An aspartate lies in the middle of a helical surface on the hemerythrin HHE cation binding domain protein from Chrysiogenaceae, with leucines, arginines and other acidic residues around it. This surface is the target of a 123-residue nanobody. All structures and changes in binding described here are computed, not measured.

Target sequence: MALIQELIHDHKELFCLLDEVRQLGVGNETGRQKLMGAKKALLAHLEKEDRHLYPKLEQASRQDPRLGKIYSSFASEMDEISRFAVAFFEHPWEEKNRLDFARDFGKLYATLRQRISREESILYREFEKLST

Starting nanobody: QVQLQESGGGLVQAGGSLRLSCAASERISSFIGMGWFRQAPGREREFLAQIRWDTDSTYYAESVKDRTTISRDNAKNTVYLEMNNLNADDTGIYFCAAKEGFGGRGPEFYRYWGQGTQVTVSS

This is the structural model for those sequences.
Amino acid sequence: MALIQELIHDHKELFCLLDEVRQLGVGNETGRQKLMGAKKALLAHLEKEDRHLYPKLEQASRQDPRLGKIYSSFASEMDEISRFAVAFFEHPWEEKNRLDFARDFGKLYATLRQRISREESILYREFEKLST
Amino acid sequence: QVQLQESGGGLVQAGGSLRLSCAASERISSFIGMGWFRQAPGREREFLAQIRWDTDSTYYAESVKDRTTISRDNAKNTVYLEMNNLNADDTGIYFCAAKEGFGGRGPEFYRYWGQGTQVTVSS
């Protein structure tokens, strides 16, 4: 499976897990275990991008200012999003803080959805151009 | 609040090896990744290697990948850099750094930095 196809598949798996977390909530052990599964899936996906995607985009951007602006914008945004996501997943969510969980989960979910749409329509297409 | 301390620098002969250590004041598992950078006189900091503490997944800069190893010891809360077959171009200040997020390997993505340790390669 090509890298971009793997990354798009990772996005679908992540949202399946997040949808399950939303359904289960964090007031029970099953829901909290699913939340940890979503965390692992997100971090593994982000590692794949840091290892295989961004280094090639960064290298190519040195010779292409247009690509450099795209790369820099996506990289800075991902740094911001990923720090928020890690803090969210590391919070000790339980039934007593379910309202805060719903708010922050909703924010994370929407942020990731919007980011992923831009990755698939812009960033991943730029990456695929490098192999032609 | 978080402190990183490099050690193991000094004078090394060309063709030799270096082994650097970085001790952290907090558990390494509190960070997404630990990395090593270096800075030669008059140049920008250069990414060398990164390790993800939870999977031991490693990444190396292309220029040094064939002779460099990053590793960690969670019990000692320490990250190591080993580099072989040194030459004069390897002279510089070596920095340990930690990042909490993802998005790239430039120094701007690493939030915590050690003070650096000098490595000088003699001919």

Numbering runs sequentially along each chain rather than following an antibody scheme. At the start, the aspartate, target Asp50, meets Phe102, Gly103 and Arg105 of the binder's CDR3 loop, while the CDR2 loop engages target Glu47, Arg51 and Pro55. Each candidate is made by editing the current lead, the best binder so far, and is compared with it.

## Candidate 1: position 52

Introduced into the starting binder, Arg52→Tyr is a large improvement for predicted binding. The CDR2 arginine forms a salt bridge with target Glu47, whereas the tyrosine lies against target Glu47, Asp50 and Arg51 and hydrogen-bonds to Asp50. A neutral ring may suit this patch of mixed charges better than a cation does. This candidate becomes the current lead.

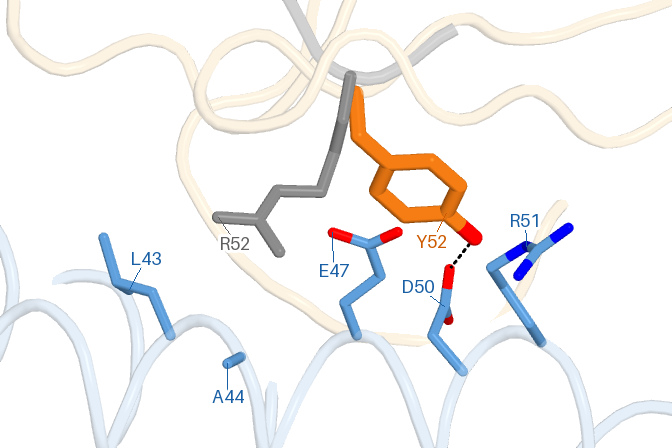
Arg52→Tyr beside target Glu47, Asp50 and Arg51, with the old side chain gray, the new one orange and target residues blue. Each close-up shows one of several predicted models, with close polar atoms joined by dashes; the discussion ignores those that don't recur across predictions.

## Candidate 2: positions 29, 52 and 58

Incorporating Ser29→Phe + Tyr52→Lys + Thr58→Trp is predicted to reduce affinity sharply. Lys52 replaces the ring's packing with salt bridges to target Glu47 and Asp50. In CDR1, Phe29 trades a hydrogen bond to target Glu90 for contact with Val86, while binder Trp58 loses a backbone hydrogen bond to target Arg51. The result fits a preference for a ring at 52, though any of the edits could contribute.

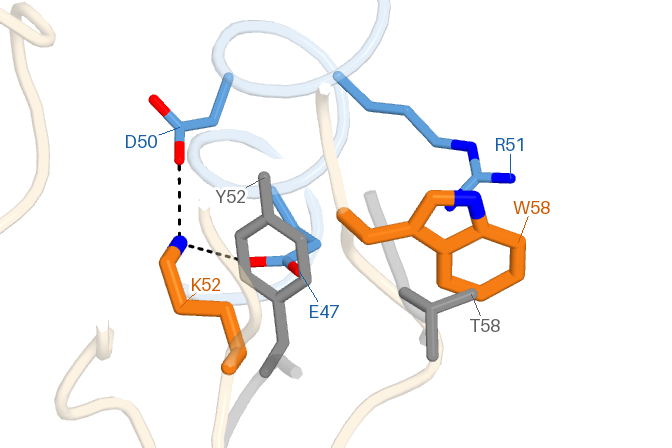
Tyr52→Lys + Thr58→Trp with target Glu47, Asp50 and Arg51.

## Candidate 3: positions 29, 102 and 105

With Ser29→Lys + Phe102→Trp + Arg105→Ser, the nanobody is expected to bind much less readily. Trp102 keeps the phenylalanine's packing partners and adds target Met78. However, Ser105 gives up a salt bridge and hydrogen bond to target Asp50, and Lys29 lets go of target Glu90. Those losses or the larger ring may be responsible.

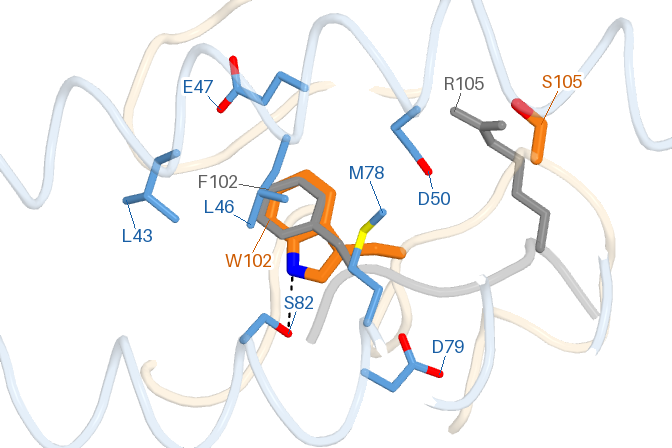
Phe102→Trp + Arg105→Ser with target Leu46, Asp50, Met78 and Ser82.

## Candidate 4: positions 52 and 109

The Tyr52→Phe + Phe109→Ile variant is modelled as about equal to the current lead, which is retained. Phe52 loses the hydrogen bond to target Asp50 but covers the same residues, suggesting that the ring matters more than its hydroxyl. In CDR3, Ile109 still touches target Asp79 but no longer Ala75. Binder Lys99 takes over from Arg105 in pairing with target Asp50.

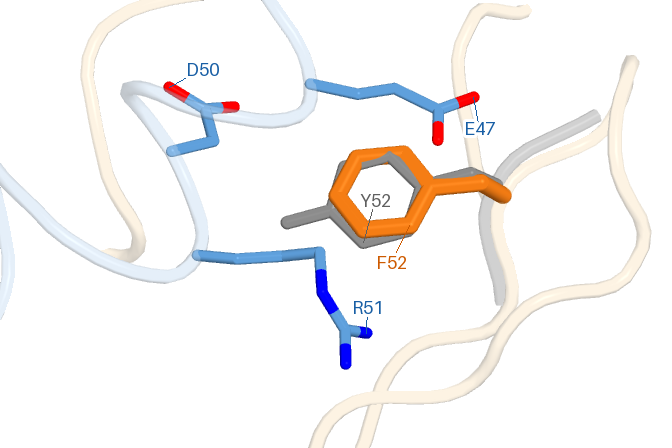
Tyr52→Phe beside target Glu47, Asp50 and Arg51.

## Candidate 5: positions 55, 57 and 111

Under Thr55→Ser + Ser57→Asn + Arg111→Asp, predicted binding is better. Both CDR2 edits preserve hydrogen bonds to target Glu47. The clearer change is in CDR3, where Arg111 holds a positive charge near target Arg83 and Asp111 forms a salt bridge instead. Turning repulsion into attraction plausibly explains the gain, although that edit is not tested alone. All three are carried forward.

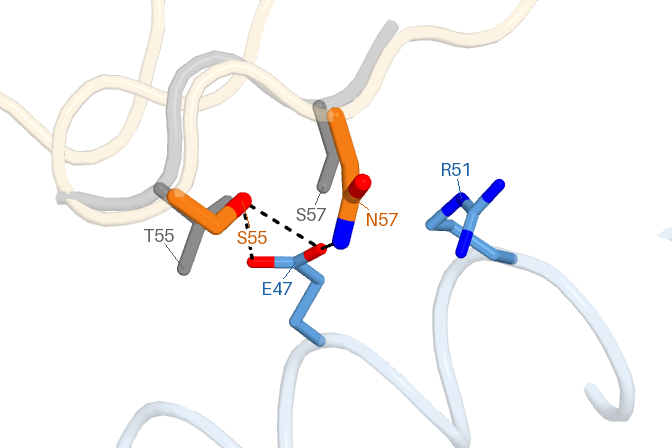
Thr55→Ser + Ser57→Asn with target Glu47 and Arg51.

## Candidate 6: positions 101, 103 and 111

Introduced together, Gly101→Trp + Gly103→Ile + Asp111→Glu are a severe setback for predicted binding. No reliable complex emerges, so the new contacts are unknown. In the current lead, both glycines skim the target near Asp79, and binder Asp111 pairs with target Arg83. Bulky replacements for the glycines may distort the loop around binder Phe102.

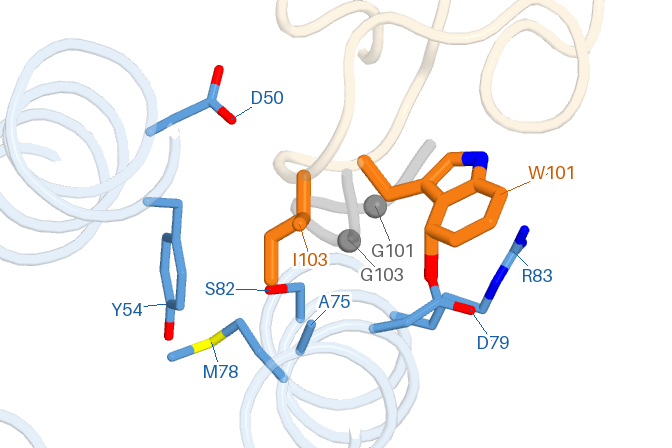
Gly101→Trp + Gly103→Ile with target Asp50, Ala75, Asp79 and Arg83.

## Candidate 7: positions 52 and 57

Incorporating Tyr52→Phe + Asn57→Leu greatly reduces computed affinity. Phe52 loses the hydrogen bond to target Asp50 and the contact with target Arg51. Leu57 rests against target Glu47 and Arg51 but cannot supply asparagine's hydrogen bond. Since Phe52 is tolerated in candidate 4, suspicion falls on placing a wholly nonpolar leucine between charged residues, or on the combination.

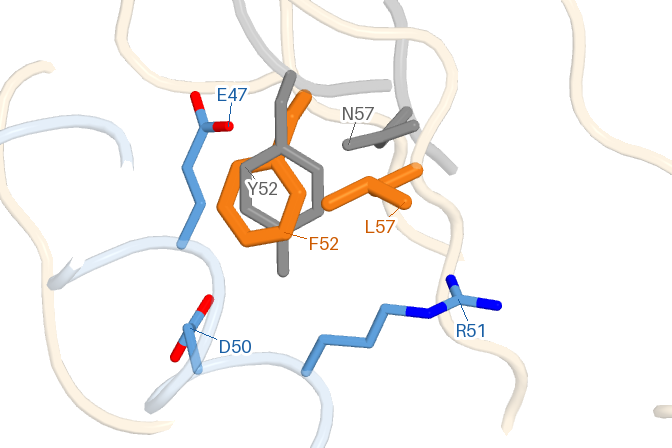
Tyr52→Phe + Asn57→Leu with target Glu47, Asp50 and Arg51.

## Candidate 8: positions 105 and 106

Carrying Arg105→Phe + Gly106→Pro, the nanobody is predicted to bind more readily. Phe105 exchanges polar bonds to target Asp50 for packing against Asp50 and Pro55. Binder Lys99 now forms a salt bridge with that aspartate, as binder Glu100 does with target Arg83. Pro106 makes no lasting contact but may stiffen the loop. Both edits join the current lead.

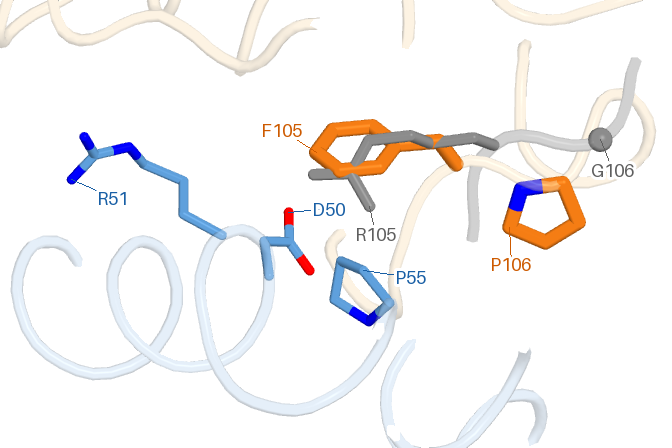
Arg105→Phe + Gly106→Pro with target Asp50, Arg51 and Pro55.

## Candidate 9: positions 53, 99 and 100

Built from the current lead, the Trp53→Leu + Lys99→Arg + Glu100→Asn variant is the stronger binder in the prediction. Position 53 has no stable target contact before or after. Arg99 and Asn100 only graze the target, giving up salt bridges to its Asp50 and Arg83, while binder Ile32 gains contact with target Val86. These contacts do not readily explain the gain. All three edits are kept.

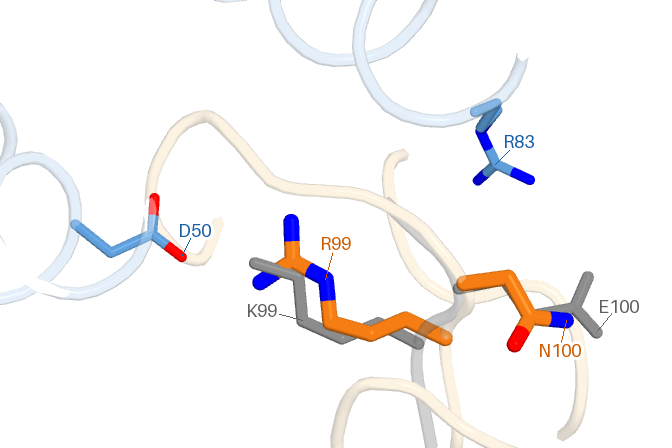
Lys99→Arg + Glu100→Asn with target Asp50 and Arg83.

## Candidate 10: positions 57, 100 and 103

Under Asn57→Asp + Asn100→Lys + Gly103→Lys, modelled binding is far worse. Asp57 puts a negative charge beside target Glu47 in place of a hydrogen bond, and Lys100 remains peripheral. Lys103 gains a salt bridge to target Asp79, but binder Phe102 loses its backbone hydrogen bond to that residue. Repulsion and a shifted loop may outweigh the new pairing.

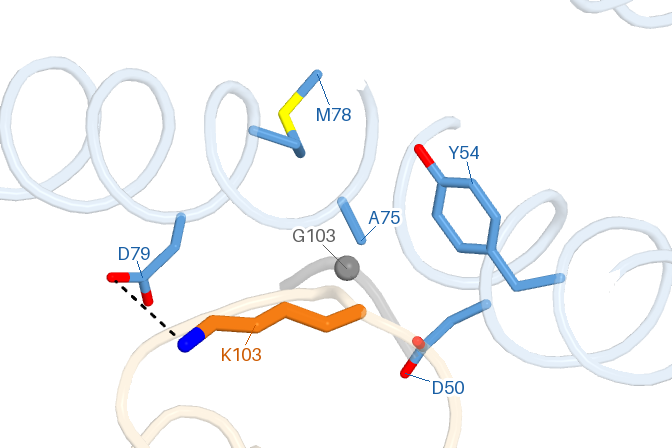
Gly103→Lys with target Asp50, Ala75 and Asp79.

## Candidate 11: positions 102, 105 and 109

In this binder, Phe102→Tyr + Phe105→Thr + Phe109→Leu is a setback for predicted binding. Tyr102 reproduces the old contacts. Thr105, however, no longer reaches target Asp50, and Leu109 retains target Asp79 while losing Ala75, Ser76 and a backbone hydrogen bond to Arg83. Removing the two broad aromatic faces seems the likelier cause.

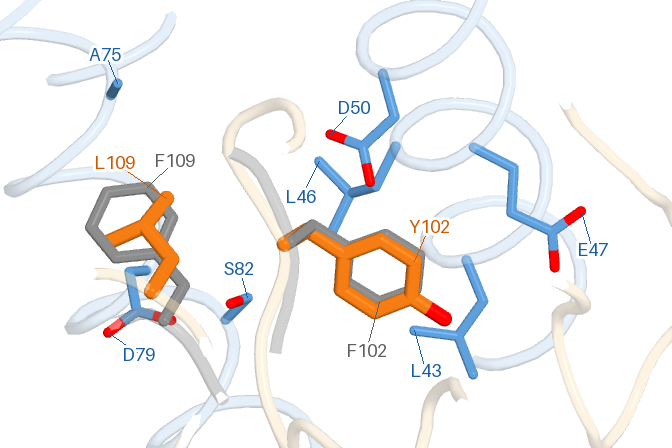
Phe102→Tyr + Phe109→Leu with target Leu43, Leu46, Ala75 and Asp79.

## Candidate 12: positions 52, 59 and 104

Incorporating Tyr52→Arg + Tyr59→Lys + Gly104→Asp is expected to cut affinity steeply, and no dependable binding geometry is found. The edits remove the ring gained in candidate 1 and another that lies against target Arg51 and Pro55. They also add a carboxylate where the binder's backbone bonds to target Asp50, which could cause repulsion.

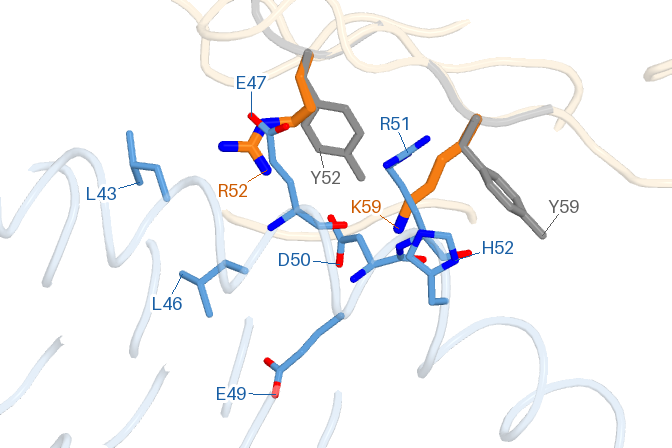
Tyr52→Arg + Tyr59→Lys, overlaid on the earlier design's pose, with target Glu47, Asp50 and Arg51.

## Candidate 13: positions 99, 101 and 111

With Arg99→Tyr + Gly101→Asp + Asp111→Glu, the nanobody is predicted to bind far less readily, and its placement is uncertain. Arg99 and Gly101 make only light contact in the current lead, but an acid at 101 could repel target Asp79. Glu111 might disturb the salt bridge to target Arg83, though here, as in candidate 6, it accompanies an edit at 101.

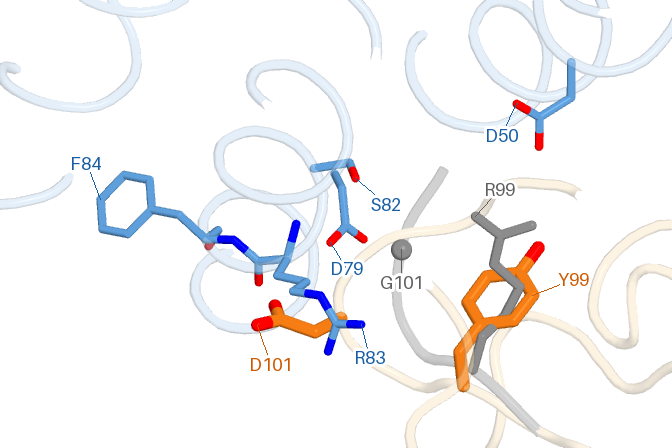
Arg99→Tyr + Gly101→Asp, overlaid on the earlier design's pose, with target Asp50, Asp79 and Arg83.

## Candidate 14: positions 55, 100 and 101

The Ser55→Asn + Asn100→Tyr + Gly101→Trp variant is computed to be much the weaker binder. Asn55 keeps the hydrogen bond to target Glu47, and Tyr100 only brushes target Arg83. Trp101 presses against target Asp79 and Arg83, yet binder Phe102 loses its backbone bond to Asp79, and binder Ile32 and Asn57 lose packing. Added bulk may displace the loop.

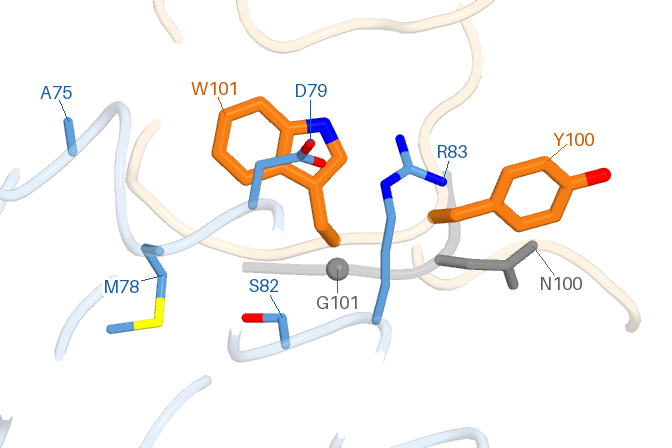
Asn100→Tyr + Gly101→Trp with target Asp79, Ser82 and Arg83.

## Candidate 15: positions 101 and 102

Under Gly101→Thr + Phe102→Val, predicted binding is much worse. Thr101 adds packing and a hydrogen bond to target Asp79. Val102 preserves the backbone bonds and reaches target Met78, but loses packing against target Leu43, Glu47 and Ser82. Valine is probably too small to replace the ring, although the branched threonine may share the blame.

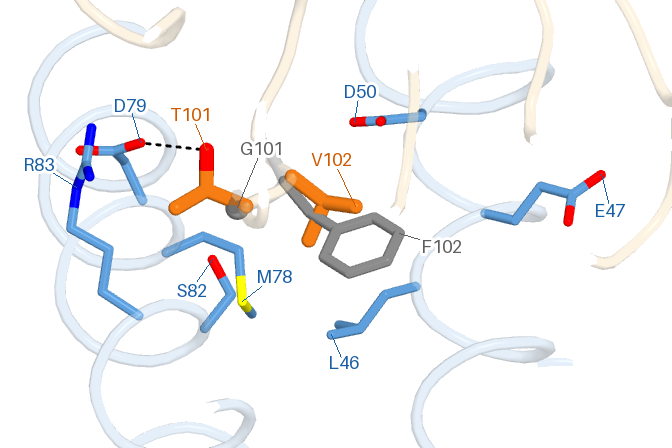
Gly101→Thr + Phe102→Val with target Leu46, Met78, Asp79 and Ser82.

## Candidate 16: positions 52 and 57

Introduced into the current lead, Tyr52→Phe + Asn57→Lys is roughly neutral for predicted binding and is not adopted. Both positions keep their packing but lose hydrogen bonds, to target Asp50 and Glu47 respectively, and Lys57 sits near the like charge of target Arg51. A new salt bridge from binder Arg99 to target Asp50 may compensate. Lost hydrogen bonds alone therefore seem insufficient to explain candidate 7.

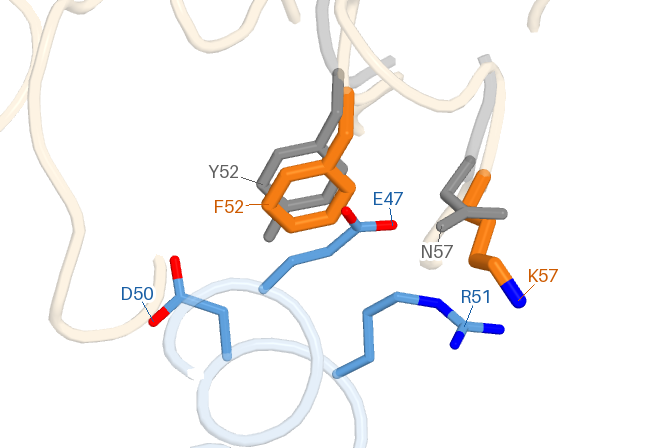
Tyr52→Phe + Asn57→Lys with target Glu47, Asp50 and Arg51.

## Candidate 17: positions 101 and 104

Incorporating Gly101→Ser + Gly104→Asn leaves computed affinity about the same, so the current lead stands. Ser101 turns a glancing contact with target Asp79 into a hydrogen bond. Asn104 keeps the backbone bond to target Asp50, touches target Tyr54 and hydrogen-bonds to target Glu58 and Tyr71. These new bonds may merely repay the cost of stripping water from polar groups.

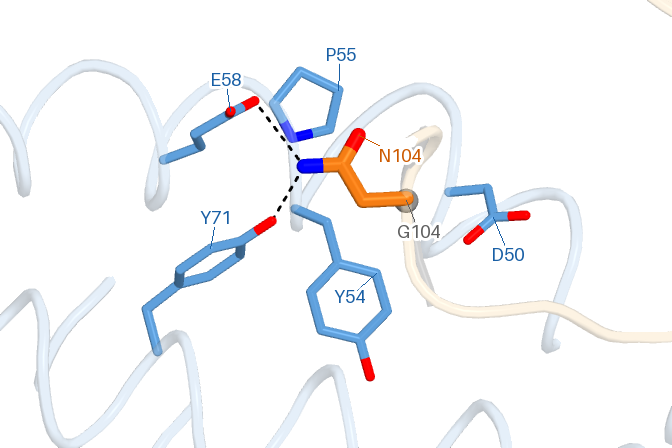
Gly104→Asn with target Asp50, Tyr54, Glu58 and Tyr71.

## The resulting binder

The best design overall is candidate 9, which also carries the edits of candidates 1, 5 and 8. It is predicted to bind far better than the starting nanobody, through a confidently modelled interface.

Final sequence: QVQLQESGGGLVQAGGSLRLSCAASERISSFIGMGWFRQAPGREREFLAQIYLDSDNTYYAESVKDRTTISRDNAKNTVYLEMNNLNADDTGIYFCAARNGFGGFPPEFYDYWGQGTQVTVSS

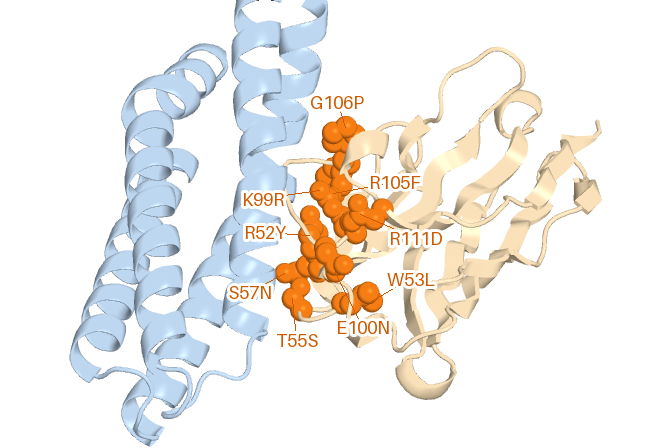
The final complex, with the target pale blue, the binder pale orange and side chains that differ from the start as orange spheres.

## What the target favors

The predictions favor aromatic rings laid across this charged helical surface. The clearest case is binder position 52, where tyrosine covers target Glu47, Asp50 and Arg51 and phenylalanine appears able to substitute. Evidence from combined edits supports Phe102 against target Leu43 and Leu46, Phe105 against target Asp50, and Phe109 against target Ala75 and Asp79.

Around these rings, the favored binder has small polar residues at 55 and 57 facing target Glu47, and aspartate at 111 opposite target Arg83. It keeps glycine or serine at 101 and glycine at 103, with the backbone at 103 and 104 bonding to target Asp50.

The predictions argue against a cation at binder position 52. Less directly, they discourage leucine or aspartate at 57, bulk at 101 or 103, acids at 101 or 104, and stripping rings from CDR3 at 102 or at 105 and 109 together. An added salt bridge or hydrogen bond is, by itself, a poor guide to predicted affinity at this site.